Researcher: The target is a cupin from Spongiibacteraceae, with this sequence: MQRPPAKTIGERYLTRWHVIPKNRLFNLYLHHVQADDPDTHLHDHPWLFNLSVVLRGKIDETMPEGHRLLREGSVTARMSRAPHRLALQSPDSLTLFVTGPKIRHWGFYTESGWVDSREYLAADGNGRSVSQSYSADR

The starting design is a 64-residue minibinder: QSESERKKKIIRILRPVISFLKDLAARIEKKSEHSDDDDKEEDKREIEQAKFIIRILEEIIKQL

Computed backbone of the complex, before any changes:
């Protein structure tokens, strides 16, 4: 069950396997989502584009324009600057996550404007090791 | 869309991914015959990861 190592982001939040070997052009990840995004602000992504397919479970996606329910078979795509936040509507979820090349640093949309994720996560008050575990690109 | 249509979509997406992973694992196994010891250990980890992901994806299809 826990045979191959996976990248773990946070504590019981997001586990990532590389379906294809890591490369600079495209990525294909299998994600196991075990908790809501821990941040209250919407975030964007560092990749030129990203696409998600829900394989199991249900996810509420919050965007500036509203909410949508993602369920098994849902396919969504976003450009780098499209902000969102995910919250589980099932005990967990499995998704495929496709990305293009990284073109920028990602961040969070706060009342003060966009804040780089490295700054945002360092300021959460939980200490560096917790901030580091959540700092992976997501 | 109906639940049946959503299940068919998932299968249609997963089959090529599973096929890719099986092919990738086979190619790494073949390459690994000529790898040095450090590279063989990395090859083994990559093969095991591919097989683990294949198992997860096949189980998803079974349960649709």
């Amino acid at each position: 069950m826990q045979r191959p190592p996976a990248k773990t982001i946070g504590e019981r939040y997001l586990t990532r396997w590389h379906v294809i070997p890591k490369n600079r052009l495209f990525n294909l990840y299998l994600h196991h989502v075990q908790a809501d995004d821990p941040d209250t602000h919407l975030h964007d992504h560092p990749w030129l584009f990203n696409l998600s397919v829900v394989l199991r479970g249900k996810i509420d996606e919050t965007m500036p324009e509203g909410h949508r329910l993602l369920r098994e078979g849902s396919v969504t795509a976003r450009m780098s600057r499209a902000p969102h936040r995910l919250a589980l509507q099932s005990p967990d979820s499995l998704t495929l996550f496709v990305t293009g090349p990284k073109i920028r640093h990602w961040g969070f949309y706060t009342e003060s404007g966009w804040v780089d994720s490295r700054e945002y996560l360092a300021a959460d008050g939980n200490g560096r090791s917790v901030s580091q575990s959540y700092s992976a690109d997501r | 869309q109906s639940e049946s249509e959503r299940k068919k979509k998932i299968i249609r997406i997963l089959r090529p991914v599973i096929s890719f992973l099986k092919d990738l694992a086979a190619r790494i196994e073949k390459k690994s015959e000529h790898s040095d010891d450090d590279d063989k250990e990395e090859d083994k980890r990559e093969i095991e990861q591919a097989k683990f992901i294949i198992r997860i994806l096949e189980e998803i299809i079974k349960q649709l």

How does it sit?

Modeller: All structures and binding effects here are computed, not measured. Two helices lie against a largely nonpolar patch of target strands and loops. The binder's first helix runs from Arg6, near target Arg71, through Ile10, Ile13 and Leu14, around target Val53 and Leu55, to Phe20, Leu21 and Leu24, against the target's Val19 to Pro21 loop. The second sets Gln49, Phe52 and Ile53 on target Trp17, and Ile56 and Ile60 on a cluster of target leucines.

Researcher: With that as the baseline, what does Leu57Tyr do in the second helix?

Modeller: Computed binding goes down sharply. Leu57 only grazes target Leu30 and Leu55. The tyrosine design cannot be placed reliably, so its contacts are unknown, but a hydroxyl may be costly to bury among leucines that offer it no hydrogen bond.

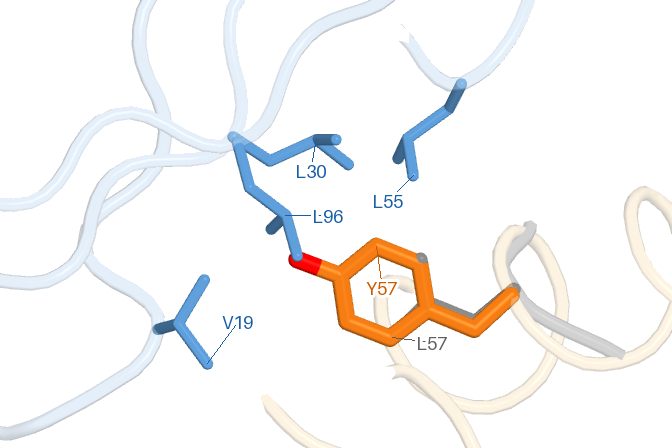
Leu57Tyr is laid onto the baseline pose near target Val19, Leu30, Leu55 and Leu96, with the old side chain gray, the new one orange and target residues blue. Throughout, dashed lines are the polar contacts of just the one model drawn; the text counts only contacts that most of the models share.

Researcher: What about Phe20Val/Glu48Ile, one swap in each helix?

Modeller: That is expected to be a weaker binder. Phe20 rests on target Ile20, while Glu48 only brushes target Pro4. No dependable pose emerges. Valine may be too short to replace the ring, though either swap could be responsible.

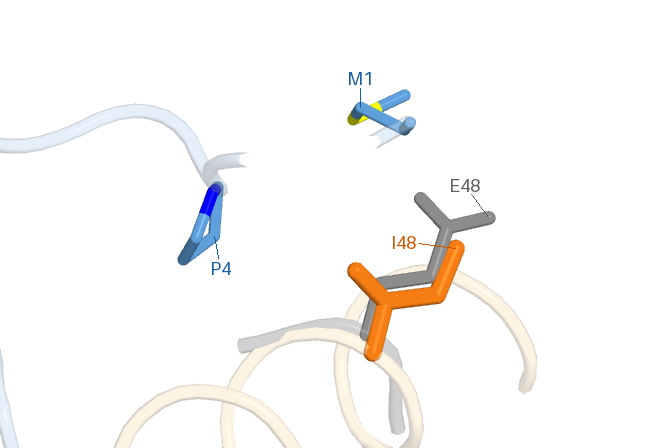
Glu48Ile is shown with target Met1 and Pro4.

Researcher: And Ile53Tyr?

Modeller: It is expected to reduce affinity. Ile53 fits against target Trp17 and Val19. Tyrosine's position is uncertain, but its long, rigid ring plausibly suits that spot less well than a compact aliphatic group.

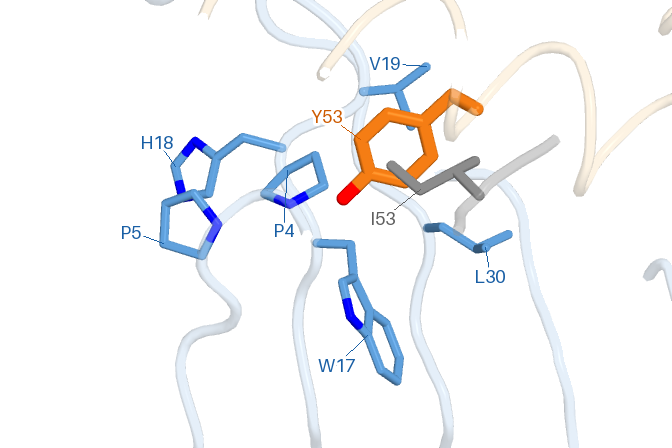
Ile53Tyr appears with nearby target residues, including Trp17, Val19 and Leu30.

Researcher: How does Gln49Val fare?

Modeller: It is computed to be strongly unfavorable. Gln49 lies on target Pro4 and Trp17 and hydrogen bonds to the backbone of target His18. The new binding mode is unresolved, but valine is shorter and has no polar side-chain group, so it presumably cannot anchor to the target backbone.

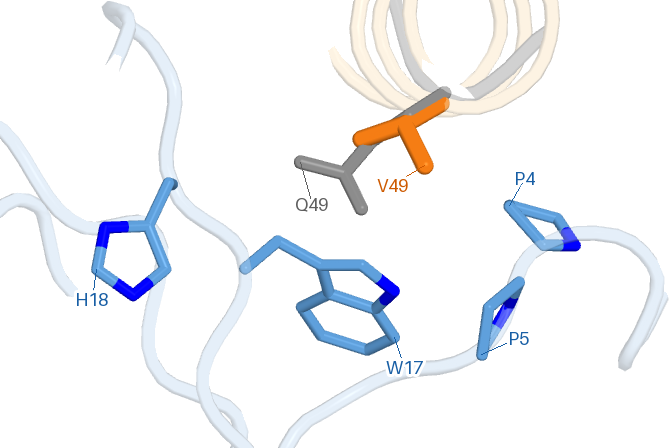
Gln49Val is overlaid on the baseline pose beside target Pro4, Trp17 and His18.

Researcher: Suppose the first helix takes Ile13Leu/Leu21Val.

Modeller: Computed binding goes down. In the baseline, Ile13 meets target Val53 and Leu21 meets target Val19. Both swaps stay hydrophobic, yet the design finds no convincing pose. Branching and reach may matter as well as chemistry, although the two effects cannot be separated.

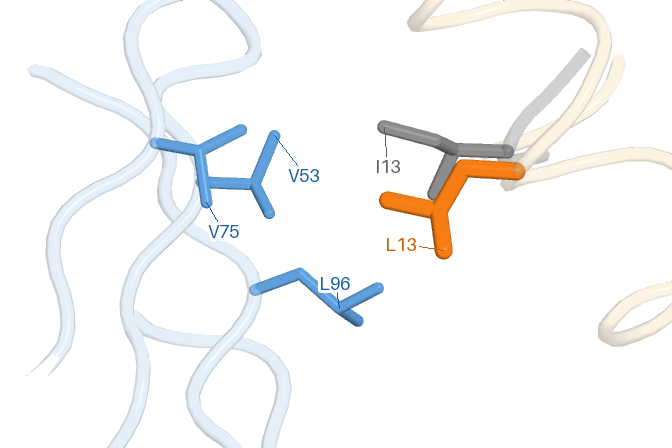
Ile13Leu is drawn with target Val53, Val75 and Leu96.

Researcher: Ile56Val removes just one carbon. What happens?

Modeller: The design is expected to be a weaker binder. Ile56 leans on target Leu30, and that carbon may help it reach. This is an inference, since the valine design has no trustworthy placement.

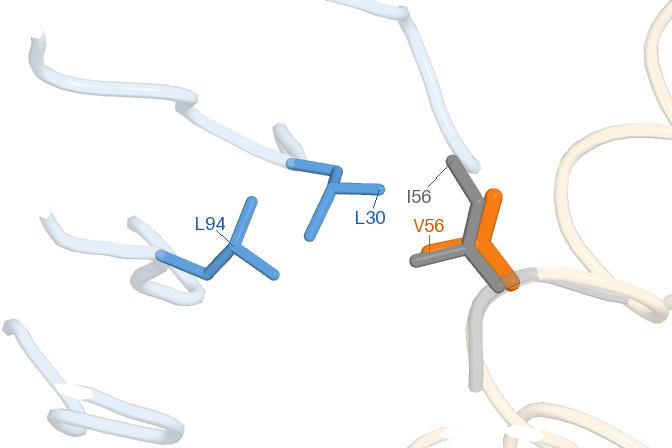
Ile56Val is shown beside target Leu30 and Leu94.

Researcher: What comes of Ile10Ala/Phe20Trp?

Modeller: Together they are expected to reduce affinity. Ile10 covers target Leu55, Glu72 and Gly73, and Phe20 contacts target Ile20. Alanine could leave a gap, or tryptophan could be too bulky. With two swaps and no clear pose, neither can be singled out.

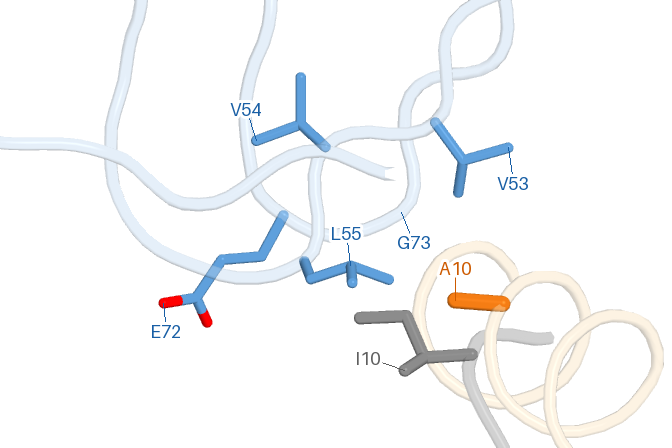
Ile10Ala appears among target Val53, Val54, Leu55, Glu72 and Gly73.

Researcher: What if a charge is reversed, with Arg6Glu?

Modeller: Computed binding goes down by a large margin. Binder Arg6 lies against target Arg71, so an opposite charge might seem attractive, but the glutamate design has no reliable pose. Arginines can stack despite their like charges, and target Glu72 next door could repel a glutamate.

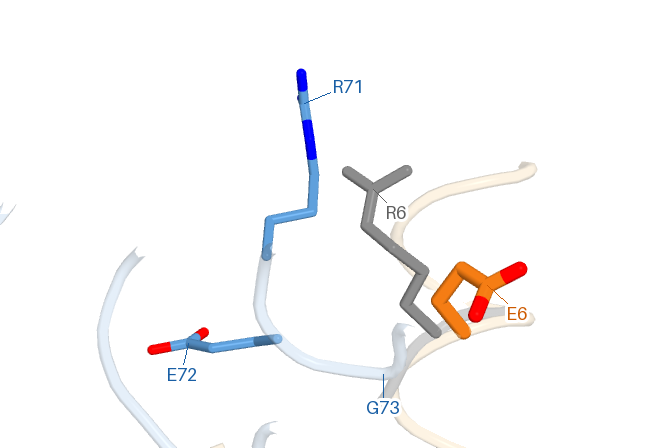
Arg6Glu is laid onto the baseline pose by target Arg71, Glu72 and Gly73.

Researcher: And Leu21Phe/Ile53Arg?

Modeller: That is expected to be a much weaker binder. Both original residues touch target Val19, and Ile53 also meets target Trp17. The new contacts cannot be established. A buried charge at 53 is a plausible cost, as is crowding from the ring at 21.

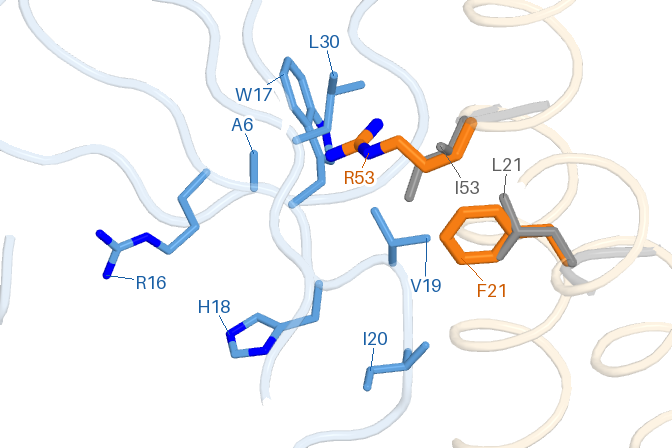
Leu21Phe/Ile53Arg is superimposed on the baseline pose, with target residues including Trp17, Val19, Ile20 and Leu30.

Researcher: How about Leu24Lys/Phe52Leu?

Modeller: The pair is computed to be unfavorable. Leu24 sits on target Pro21, and Phe52 on target Pro4 and Trp17. Aromatic rings pair well with proline and tryptophan, so leucine may be a poorer partner, while lysine brings charge to a nonpolar contact. The pose is too uncertain to test either idea.

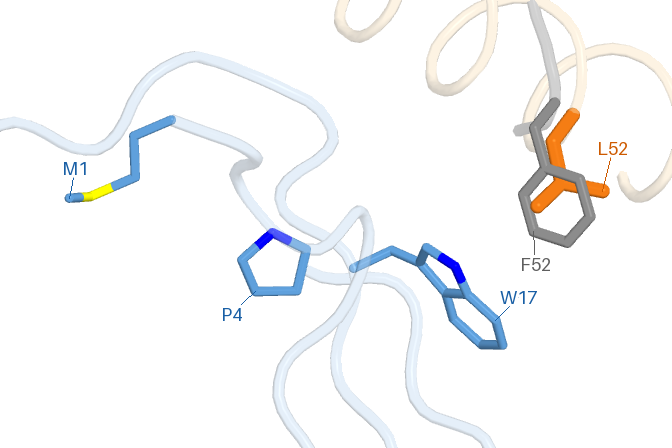
Phe52Leu is shown with target Met1, Pro4 and Trp17.

Researcher: What does an uncharged side chain do at position 6, with Arg6Met?

Modeller: It is expected to reduce affinity greatly. Methionine removes the like-charge pairing with target Arg71 and keeps a long chain, yet gives no dependable pose. Taken with the glutamate result, this suggests that arginine's flat, hydrogen-bonding guanidinium group is itself useful here.

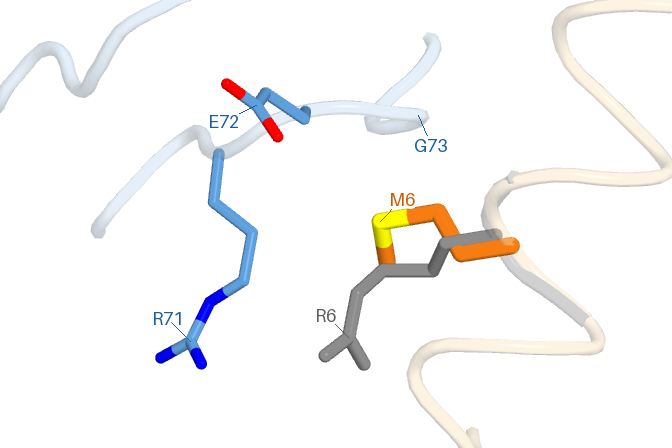
Arg6Met is overlaid on the baseline pose near target Arg71, Glu72 and Gly73.

Researcher: And Ile56His?

Modeller: Computed binding goes down, and the design's placement is unclear. A polar ring is probably a poor substitute for isoleucine against target Leu30. Since valine also loses ground, the position seems to need both nonpolar character and sufficient length.

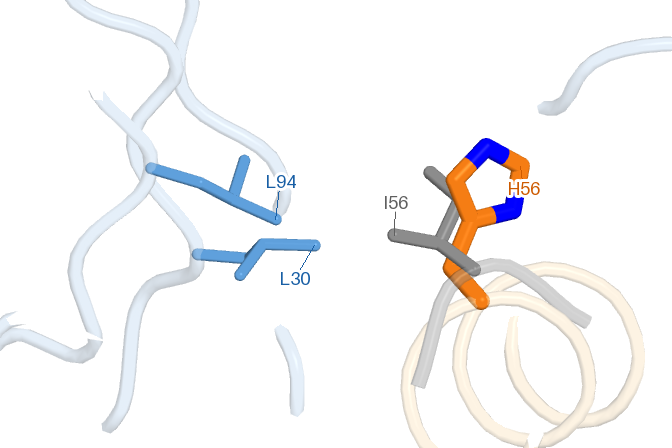
Ile56His is drawn next to target Leu30 and Leu94.

Researcher: What is the effect of Phe20Tyr?

Modeller: It is expected to enhance affinity, and this design becomes the baseline. Tyr20 rests on target Ile20 just as phenylalanine does, so the contacts do not explain the gain. The swap preserves the six-membered ring, and its hydroxyl may be able to face water.

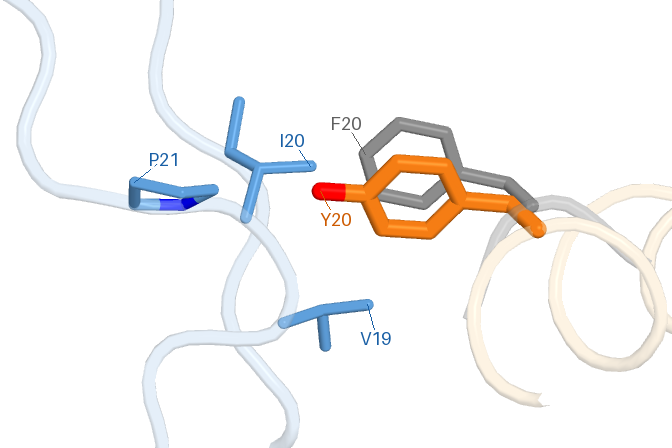
Phe20Tyr appears against target Val19, Ile20 and Pro21.

Researcher: With Tyr20 in place, what about Phe52Leu/Leu57Ala?

Modeller: That is computed to be highly unfavorable. In this baseline Phe52 contacts target Arg3, Pro4 and Trp17, and Leu57 skims target Leu30 and Leu55. Both swaps remove hydrophobic bulk, and no credible pose remains. Phe52Leu again features in a loss, though again with a partner swap.

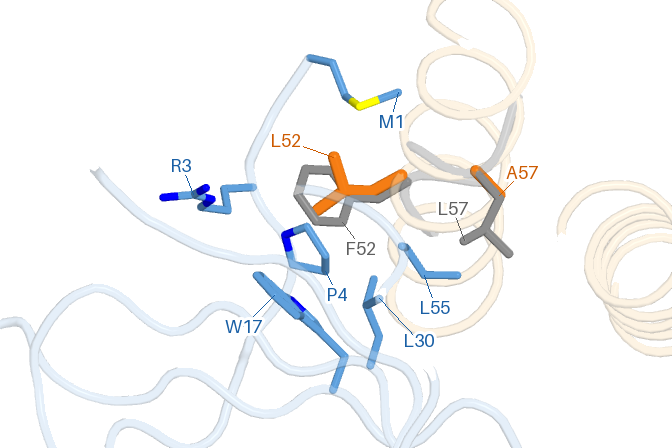
Phe52Leu/Leu57Ala is laid onto the baseline pose, with target residues including Pro4, Trp17, Leu30 and Leu55.

Researcher: And Gln49Glu/Leu57Ile?

Modeller: Computed binding is essentially unchanged, so the baseline stays. Glu49 gives up glutamine's contacts with target Pro4 and His18. Instead it forms a salt bridge with target Arg3, lies against target Pro5, Ala6 and Trp17, and hydrogen bonds to that alanine's backbone. Ile57 makes no lasting contact.

Elsewhere, binder Tyr20 picks up target Val19, and binder Glu42 and Glu46 reach target Gln2. But binder Phe52 loses target Arg3 and Pro4, and binder Ile53 loses target Val19. The gains and losses appear to cancel.

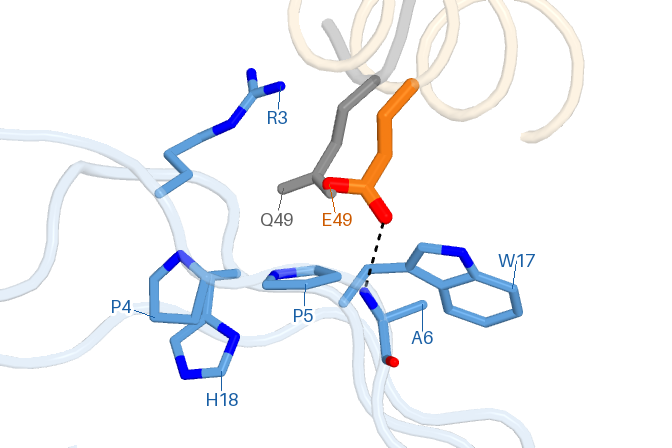
Gln49Glu is shown with target Arg3, Pro4, Pro5, Ala6, Trp17 and His18.

Researcher: What about Gln63Glu, near the binder's C-terminus?

Modeller: It is expected to be a stronger binder, and it becomes the baseline. Neither residue at 63 keeps contact with the target. Over in the first helix, Arg6 gains contact with target Glu72 and Ile10 with target Leu55. The effect seems indirect, perhaps through the binder's charge or how its helices settle.

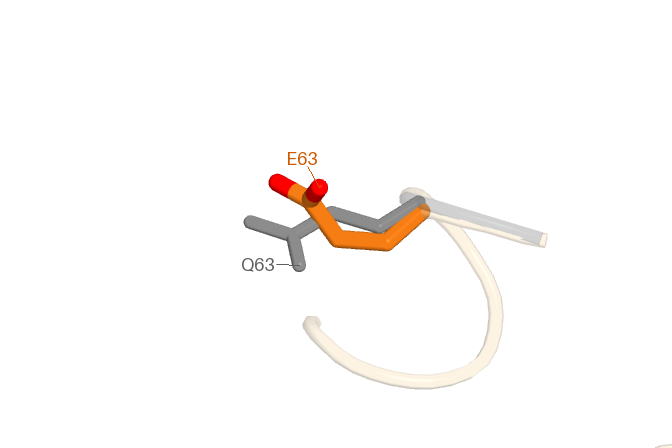
Gln63Glu is shown with no target residue close enough to draw.

Researcher: On top of Tyr20 and Glu63, how does Gln49His/Leu57Phe do?

Modeller: Computed binding goes up, and both swaps join the baseline. His49 preserves glutamine's packing on target Pro4 and Trp17 and its hydrogen bond to the target His18 backbone. Phe57 packs against target Val19 and Leu30, where leucine made only glancing contacts, and binder Leu24 gains contact with target Pro21.

Phenylalanine plausibly fills spare room without the hydroxyl that tyrosine would have to bury, but the credit belongs to the pair.

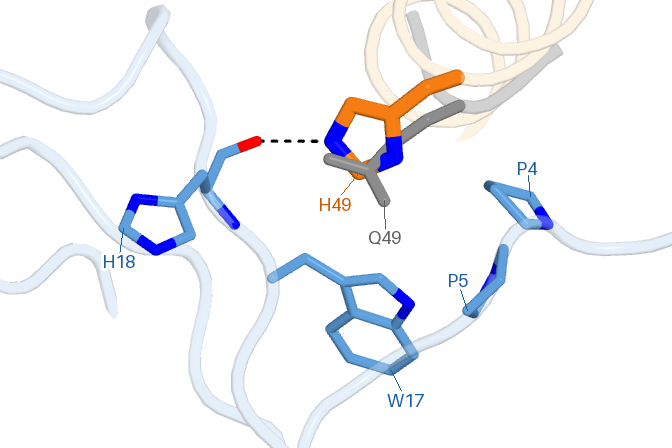
Gln49His appears beside target Pro4, Pro5, Trp17 and His18.

Researcher: From there, what does Lys9Leu/Ile53Leu give?

Modeller: It is expected to enhance affinity, and both swaps are kept. Lys9's hydrogen bond to the backbone of target Gly73 disappears, and Leu9 only brushes target Gly73 and Val75. Leu53 keeps target Val19 and trades target Trp17 for Leu30, while binder Phe57 adds target Leu55.

Binder Val17, Leu24 and Ile56 lose their contacts with target Leu28, Pro21 and Leu30, respectively. The nonpolar center may fit better after this repacking, and leucine favors helices, but neither swap is tested alone.

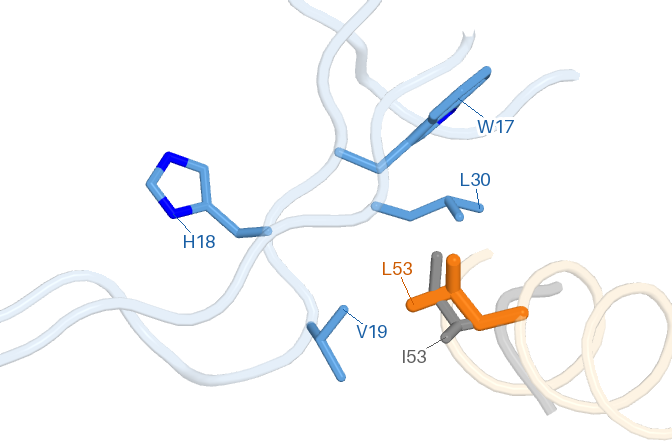
Ile53Leu is drawn with target Trp17, His18, Val19 and Leu30.

Researcher: Which design is best overall?

Modeller: That last one, carrying Lys9Leu/Phe20Tyr/Gln49His/Ile53Leu/Leu57Phe/Gln63Glu. It is expected to be a much stronger binder than the starting design, and its interface is predicted with confidence.

Its sequence is: QSESERKKLIIRILRPVISYLKDLAARIEKKSEHSDDDDKEEDKREIEHAKFLIRIFEEIIKEL

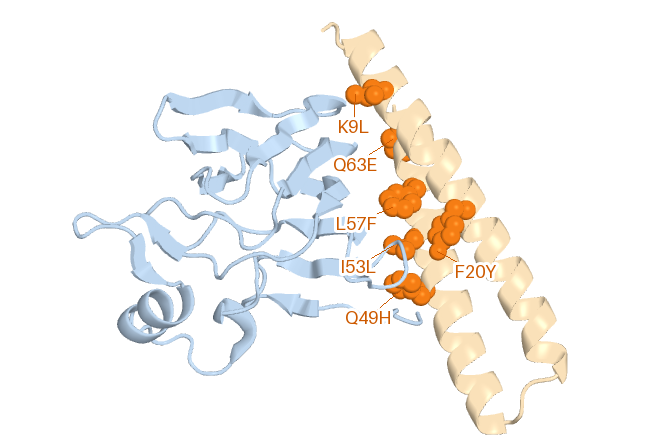
The final complex has the target in pale blue, the binder in pale orange and the side chains that differ from the start as orange spheres.

Researcher: So what does this target want from a binder?

Modeller: The predictions favor a well-fitted hydrophobic center. Binder Leu53 and Phe57 share target Val19 and Leu30, with the ring extending to target Leu55 and Leu96. Aliphatic side chains at binder positions 10, 13, 14 and 60 cover target Val53, Leu55 and Leu94.

Around that center, they favor tyrosine at 20 on target Ile20, phenylalanine at 52 on target Pro4 and Trp17, and a residue at 49, such as histidine or glutamine, that can hydrogen bond to the target backbone. Arginine suits position 6, where it ends up hydrogen bonded to the backbone of target Glu72 despite the like charge nearby. Glutamate at 63 is favored without touching the target.

They argue against glutamate or methionine at 6, valine at 49, tyrosine at 53 or 57, and valine or histidine at 56. Shrinking the side chains at 10, 20 or 52, or putting a charge at 53, also looks risky, though that evidence comes only from paired swaps.